The target is an OmpA-like domain-containing protein from an unclassified Acinetobacter.

Target sequence: MIPVNFRLNTQFSLNQAEQQIIDAVLKNRIIEFESGSAILAASGVQILDEMAVVLKRVRGKKVKILGHTDSSGDADKNIILSQQRADAVKTYLIHKNIPAESLSTEGLGSNKPVADNTTSEGRKKNRRIEFEVL

Starting nanobody, numbered sequentially along the chain: QVQLQESGGGLVQAGGSLRLSCAASGIEGIVLAMAWYRQTPGKQRERIAIIFSLGTIQYVDSVKGRFTISRDDAKNTMYLQMNSLIPEDTAVYYCNLAQQRGGEMEEFWGRGTQVTVSS

In silico complex, binder last:
């Protein structure tokens, strides 16, 4: 018999289910940009089209779009580039009818790596966009 | 050519306030961000506040809640309201502007304005 309090424990995060749905869209894929820019590459556009469908199902939630770079180049310029990329993603999603007030952006530059910046493969993984349900 | 002119620095008692201004002229590209940096002798210049083209703002922890960056687009002027000043805020404060021009990010700097906070 599963105790009643076990079911209450599965509600410990208001956003966990929504976050899992958003994470599943990415499937470890990277939203790519043209080199050194905030111009979305065709593969990035395809992922964002899928993300827009999913974001319509998590209505009533706010989502923060986080931009990241690898550690190459100037750290301060990387903050600006990552902010521009997060903003480009937000602008694209607004054009796909996601309400602007449900989206916020933050450029984190190279401050939050997820992989080894000394390898080409690690730097590619660090050059990413993340979505966080608030 | 982009030119940046800071003003509003000076001497102030601890606990006091100052408002810095940075007037920009000669903008030739798309402004990406404007920022305030500060530098104390013997240390590297640090960015303490940045406002991006779409209005997002970031601060370093040491100034959060005390400093407020803002801008007036009609005047091409950025401001830094500095409240609850402490001696550790003593520095030269620099205005910075980043613009996109021809696919390149260009940065421009003001000459700086001294802020001195006495105990």
């Amino acid at each position: 018999m599963i105790p009643v309090n076990f079911r209450l424990n599965t509600q410990f995060s208001l956003n966990q289910a929504e976050q899992q749905i958003i994470d599943a869209v990415l499937k470890n894929r990277i939203i790519e940009f043209e080199s050194g820019s905030a111009i979305l590459a065709a593969s990035g556009v395809q992922i964002l089209d899928e993300m827009a469908v999913v974001l319509k199902r998590v209505r009533g939630k706010k989502v923060k779009i986080l931009g990241h770079t690898d550690s190459s180049g100037d750290a301060d310029k990387n903050i600006i580039l990552s902010q521009q990329r997060a903003d480009a993603v937000k602008t694209y999603l607004i054009h796909k009818n996601i309400p602007a007030e449900s989206l916020s952006t933050e450029g984190l530059g190279s401050n939050k790596p997820v992989a080894d910046n000394t390898t080409s493969e690690g730097r590619k993984k660090n050059r990413r966009i993340e979505f966080e349900v608030l | 050519q982009v030119q940046l002119q800071e003003s509003g620095g000076g001497l102030v008692q601890a606990g006091g306030s100052l408002r810095l201004s940075c007037a920009a002229s000669g903008i030739e590209g798309i402004v990406l961000a404007m920022a305030w940096y500060r530098q104390t002798p013997g240390k590297q210049r640090e960015r303490i506040a940045i406002i991006f083209s779409l209005g997002t703002i970031q601060y370093v922890d040491s100034v959060k809640g005390r400093f407020t960056i803002s801008r007036d687009d009609a005047k091409n002027t950025m401001y830094l309201q500095m409240n609850s000043l402490i001696p550790e805020d003593t520095a030269v404060y620099y205005c910075n502007l980043a613009q996109q021009r021809g696919g390149e990010m260009e940065e421009f700097w003001g000459r700086g304005t001294q802020v001195t906070v006495s105990s």

All structures and binding outcomes described here are computational predictions, and none has been measured.

The first variant carries T56S in the binder's CDR2, where threonine rests against Q83 on a target helix. The change is predicted to stabilize the complex. S56 forms hydrogen bonds to the target's Q83 and to T105 on a nearby strand. Serine keeps the hydroxyl of threonine but lacks its methyl group, which probably frees it to turn toward these polar partners. T56S is carried forward.

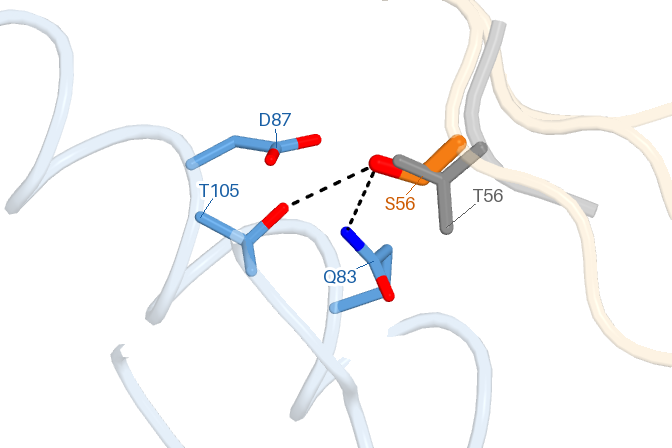
T56S is shown near target Q83, D87 and T105, with the old side chain in gray, the new one in orange and target residues in blue. These views use one predicted model apiece and draw its polar contacts as dashes; the text follows the consensus of the predictions, so the two can differ.

L54F replaces a CDR2 leucine that lies against the target's D87. This variant underperforms by a wide margin in silico. F54 still touches D87 and finds no new partner. A rigid aromatic ring may be too bulky beside this charged residue, although the contacts alone do not explain so large a loss. L54 stays.

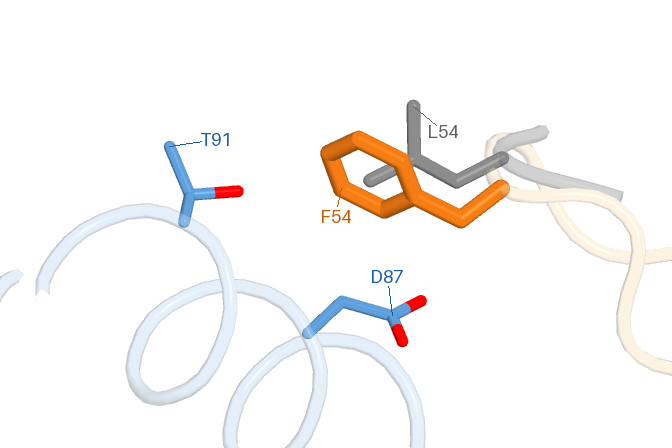
L54F is shown with target D87 and T91.

In CDR1, A33N puts an amide in place of a methyl group that touches the target's I80. The change is computed to be favorable. N33 hydrogen-bonds to target Q84, and the binder shifts: its R47 reaches I80, F52 reaches Q84 and L54 reaches K90. In exchange, binder L32 leaves I80, R47 leaves I79, and Y37 loses its hydrogen bond to target D76. The new amide pairing and the altered packing seem to outweigh these losses. The best design so far is now A33N/T56S.

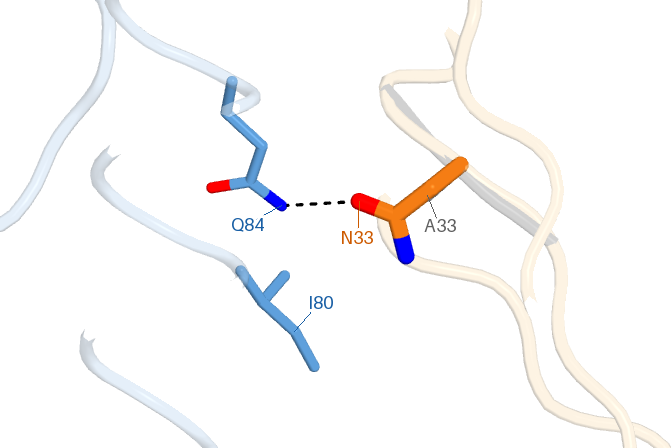
A33N is shown with target I80 and Q84, the old binder laid onto the new pose.

L54V/G103R alters the leucine that now contacts target D87 and K90, together with a CDR3 glycine that grazes target I39. The pair is predicted to destabilize the complex. V54 keeps D87 but no longer reaches K90, while R103 forms a salt bridge with target E34. The shorter side chain could be responsible, as could the loss of a flexible glycine, and this variant cannot separate them. Neither change is kept.

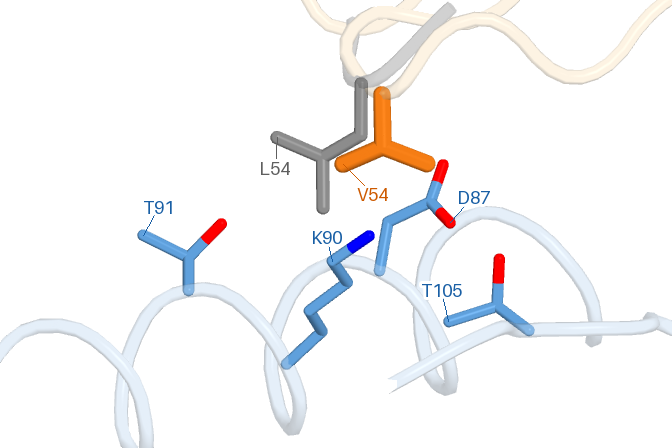
L54V is shown with target D87, K90, T91 and T105.

N33A/S53A removes the amide bonded to target Q84 and the hydroxyl of a CDR2 serine that only brushes target D87. The result is computed to be strongly unfavorable. A33 returns to I80, and A53 has no lasting contact with the target. As the pose shifts, binder R47, Q100 and M105 lose their packing against target I80, I39 and S37, respectively. Undoing A33N probably accounts for part of the loss, and S53 may also help shape its loop. The variant is set aside.

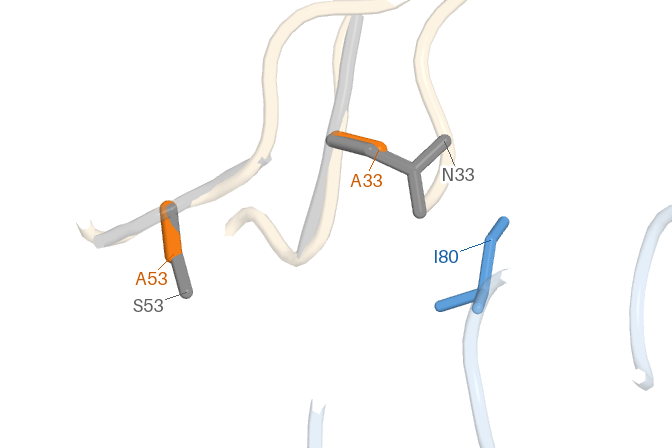
N33A/S53A is shown with target I80, the old binder laid onto the new pose.

E107F changes a CDR3 glutamate that has no persistent target contact in the best design so far. In silico, the variant underperforms. F107 lies against the target's D76, K77 and I80, and the binder moves so that its L32 and N33 touch I80 and its Y37 again bonds to D76. However, N33 loses its hydrogen bond to Q84, and binder R47 and I50 come away from I80. The ring appears to favor a pose that leaves the polar N33 against a hydrophobic side chain. The design retains E107.

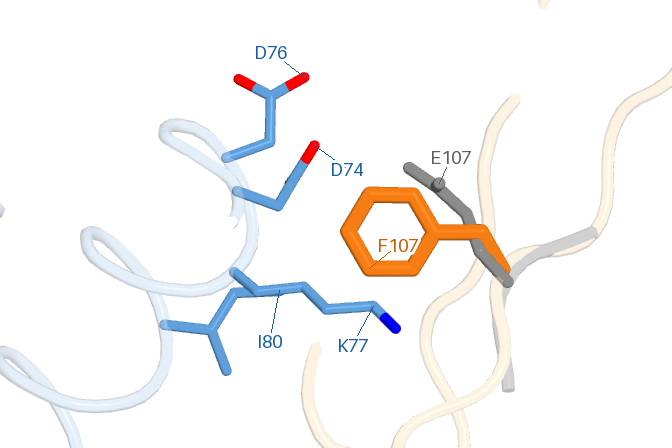
E107F is shown with target D74, D76, K77 and I80, the old binder laid onto the new pose.

L32K introduces a charge at a CDR1 position where leucine leans on target Q84. The change is predicted to destabilize the complex severely. K32 makes only glancing contact with target Q84 and A88. Lysine likely gives up the compact packing of leucine without finding an acidic partner in return, so L32 remains.

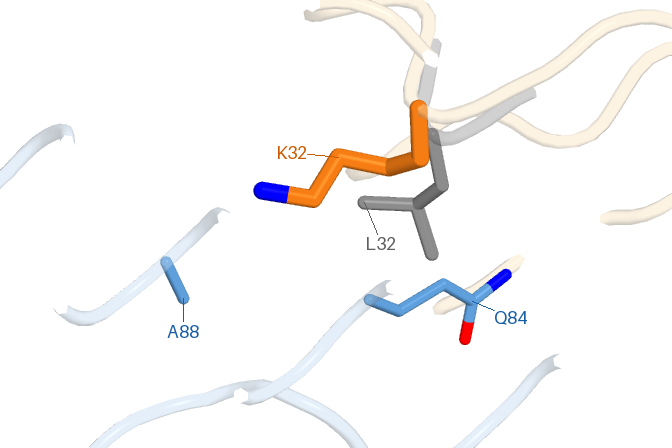
L32K is shown with target Q84 and A88.

S56T/Q100L changes the CDR2 serine, which in the present pose only lightly touches target Q83 and T105, and a CDR3 glutamine that rests on target I39. This combination is computed to be highly unfavorable. No reliable pose emerges, so there are no new contacts to interpret. Threonine was already the poorer choice at position 56 in the first comparison, but the share due to Q100L is unknown. Both changes are discarded.

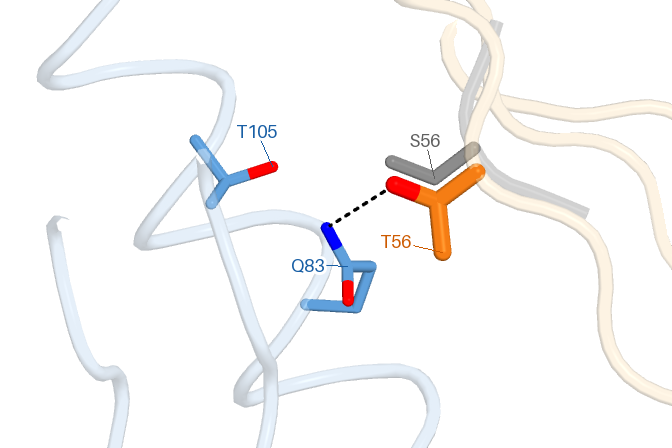
S56T is shown with target Q83 and T105.

N33G/F52V takes away the CDR1 amide that bonds to target Q84 and shrinks the CDR2 ring that covers target I80, Q83 and Q84. The variant falls far short of the best design so far in silico, and its placement on the target is uncertain. Both changes strip atoms from the same stretch of helix, which plausibly leaves too little surface to seat the binder. Neither can be blamed alone, and neither is retained.

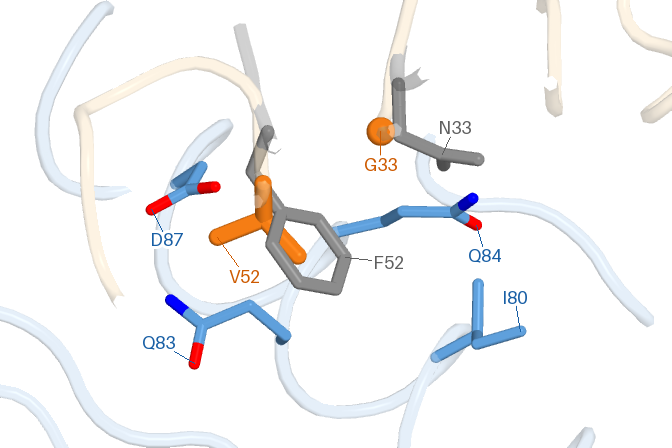
N33G/F52V is shown with target I80, Q83, Q84 and D87.

L54A trims the binder leucine that contacts target D87 and K90 to a methyl group. The change is computed to be unfavorable. A54 still touches D87 but misses K90, and a hydrogen bond gained between binder S56 and target T105 does not make up the difference. Taken with the phenylalanine and valine variants, this suggests that leucine offers useful reach without excess bulk. It stays in place.

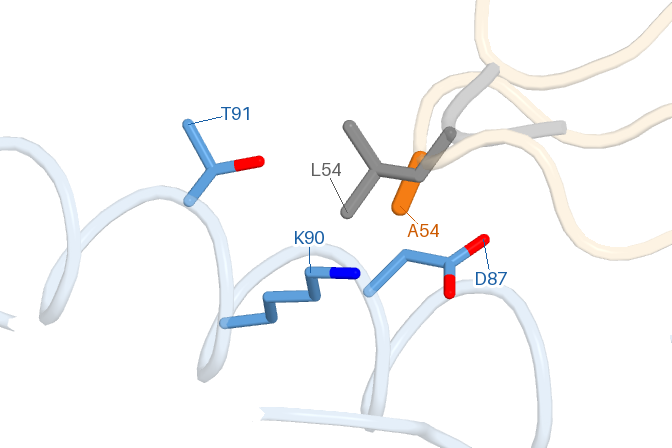
L54A is shown with target D87, K90 and T91.

F52Q swaps the binder ring lying over target I80, Q83 and Q84 for a flexible polar side chain. A large destabilization of the complex is predicted, and the variant cannot be positioned with confidence. Although glutamine could in principle pair with the target's glutamines, it probably cannot replace a broad nonpolar face over I80. F52 is kept.

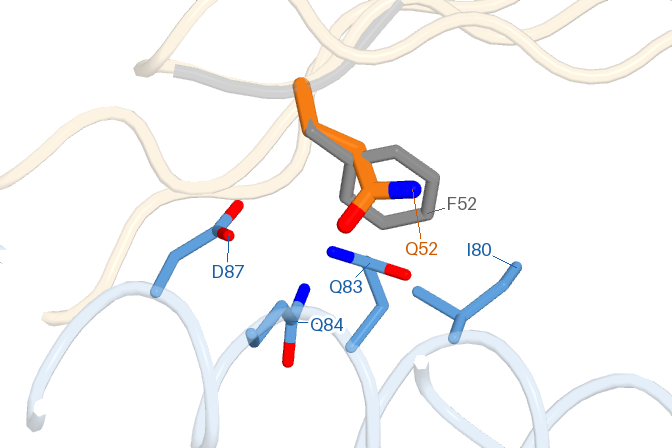
F52Q is shown with target I80, Q83, Q84 and D87, the variant laid onto the earlier design's pose.

N33A/E107F changes both the CDR1 asparagine bonded to target Q84 and the CDR3 glutamate that lacks a stable partner. This variant outperforms the best design so far in silico. A33 sits on target I80, and F107 lies against D76, K77 and I80. The pose shifts, returning binder L32 to I80 and letting Y37 both touch and hydrogen-bond to D76. Binder R47 leaves I80, F52 leaves Q84 and L54 leaves K90.

The two positions depend on each other. With E107 present, asparagine was preferred to alanine at position 33, and with N33 present, F107 was unfavorable. The likely explanation is that the ring favors a pose in which residue 33 faces I80, a setting better suited to a methyl group than an amide. Both changes are carried forward, leaving T56S/E107F relative to the start.

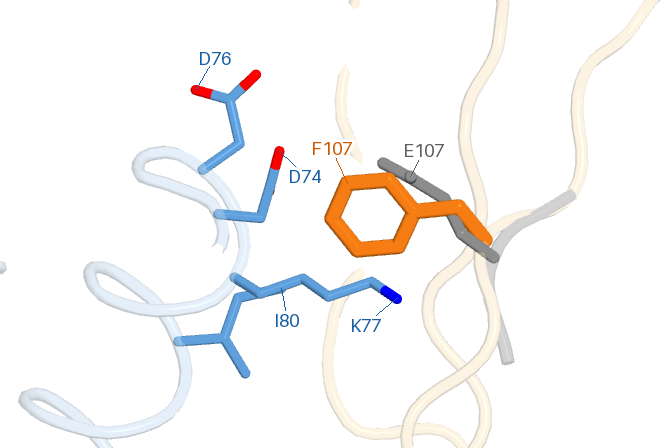
E107F is shown with target D74, D76, K77 and I80, the old binder laid onto the new pose.

F52L substitutes an aliphatic side chain for the binder ring, which now spans target I79, I80 and Q83. The change is computed to be very unfavorable. L52 keeps I80 and Q83 but loses I79. Binder Q58 gains a hydrogen bond to Q83, while S56 loses its bond to target T105. Hydrophobicity alone thus seems insufficient, and the size and flat shape of phenylalanine probably matter, consistent with the valine and glutamine variants. The design keeps F52.

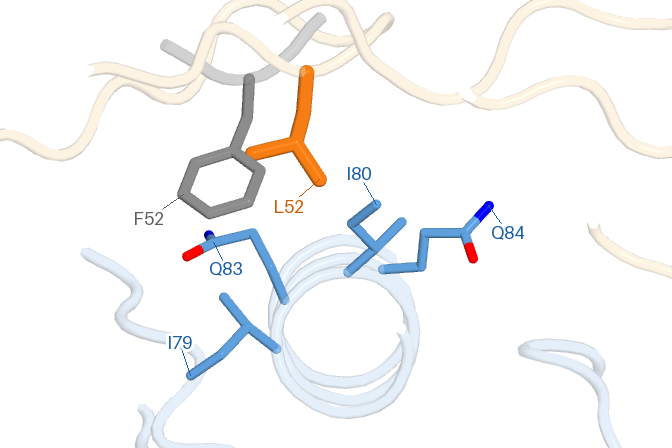
F52L is shown with target I79, I80, Q83 and Q84.

I57T alters a CDR2 residue that makes no consistent contact with the target. Predicted stability is essentially unchanged. T57 likewise has no steady partner, although its neighbor S56 loses the hydrogen bond to target Q83. The side chain probably lies outside the interface, and the change is not adopted.

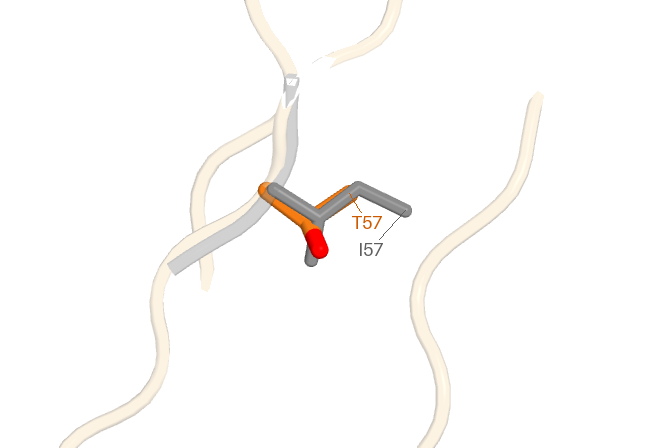
I57T is shown with no target residue near enough to be drawn.

A33V enlarges the CDR1 alanine that sits on target I80. The variant is predicted to destabilize the complex markedly. V33 still touches I80, but binder L32 loses Q84, I50 loses I80, and S56 loses its hydrogen bond to Q83. The branched side chain may act as a wedge, holding its neighbors away from the helix. A33 is retained.

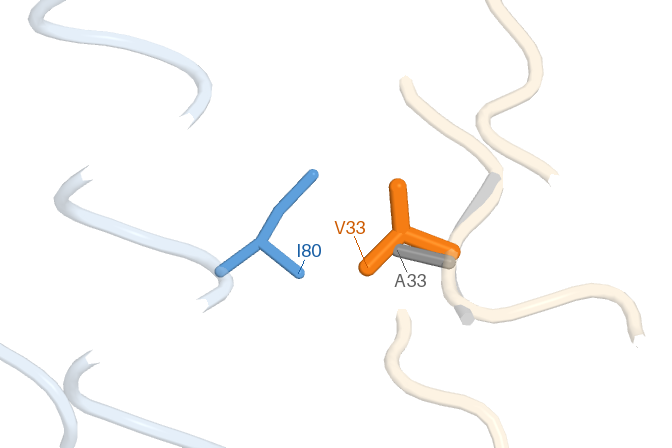
A33V is shown with target I80.

The best design overall is T56S/E107F. It far outperforms the starting nanobody in silico, and its interface is predicted with confidence.

Final sequence: QVQLQESGGGLVQAGGSLRLSCAASGIEGIVLAMAWYRQTPGKQRERIAIIFSLGSIQYVDSVKGRFTISRDDAKNTMYLQMNSLIPEDTAVYYCNLAQQRGGEMEFFWGRGTQVTVSS

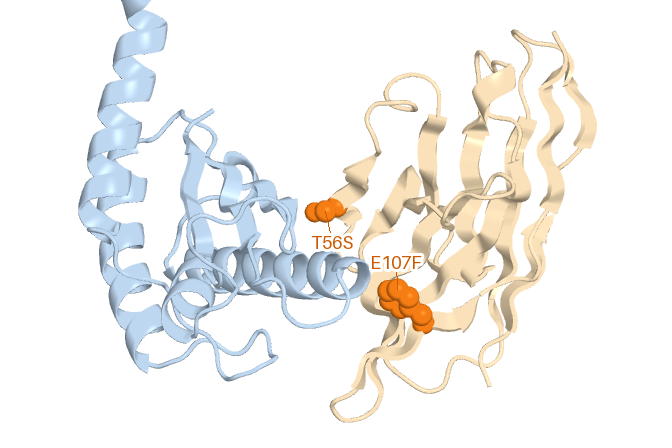
The final complex is shown with the target in pale blue, the binder in pale orange and the side chains that differ from the start as orange spheres.

Against this target, the predictions favor a binder that surrounds the helical residue I80 with closely fitted nonpolar side chains, here L32, A33, I50, F52, M105 and F107. Binder position 52 is best filled by an aromatic ring that also reaches target I79 and Q83. A second ring at position 107, over target D76, K77 and I80, helps when position 33 is alanine. Leucine is the preferred residue tested at position 32, beside target Q84, and at position 54, beside target D87.

Polar contacts border this core. The framework residues Y37 and R47 meet target D76 with a hydrogen bond and a salt bridge, and Q58 bonds to the backbone of target G107, although none of these was varied. At position 56, a small, unbranched hydroxyl side chain suits target Q83 and T105. The predictions argue against lysine at position 32, valine at 33, smaller or polar residues at 52, and either a ring or a shortened side chain at 54. They also disfavor pairing N33 with F107, so these positions are best chosen together.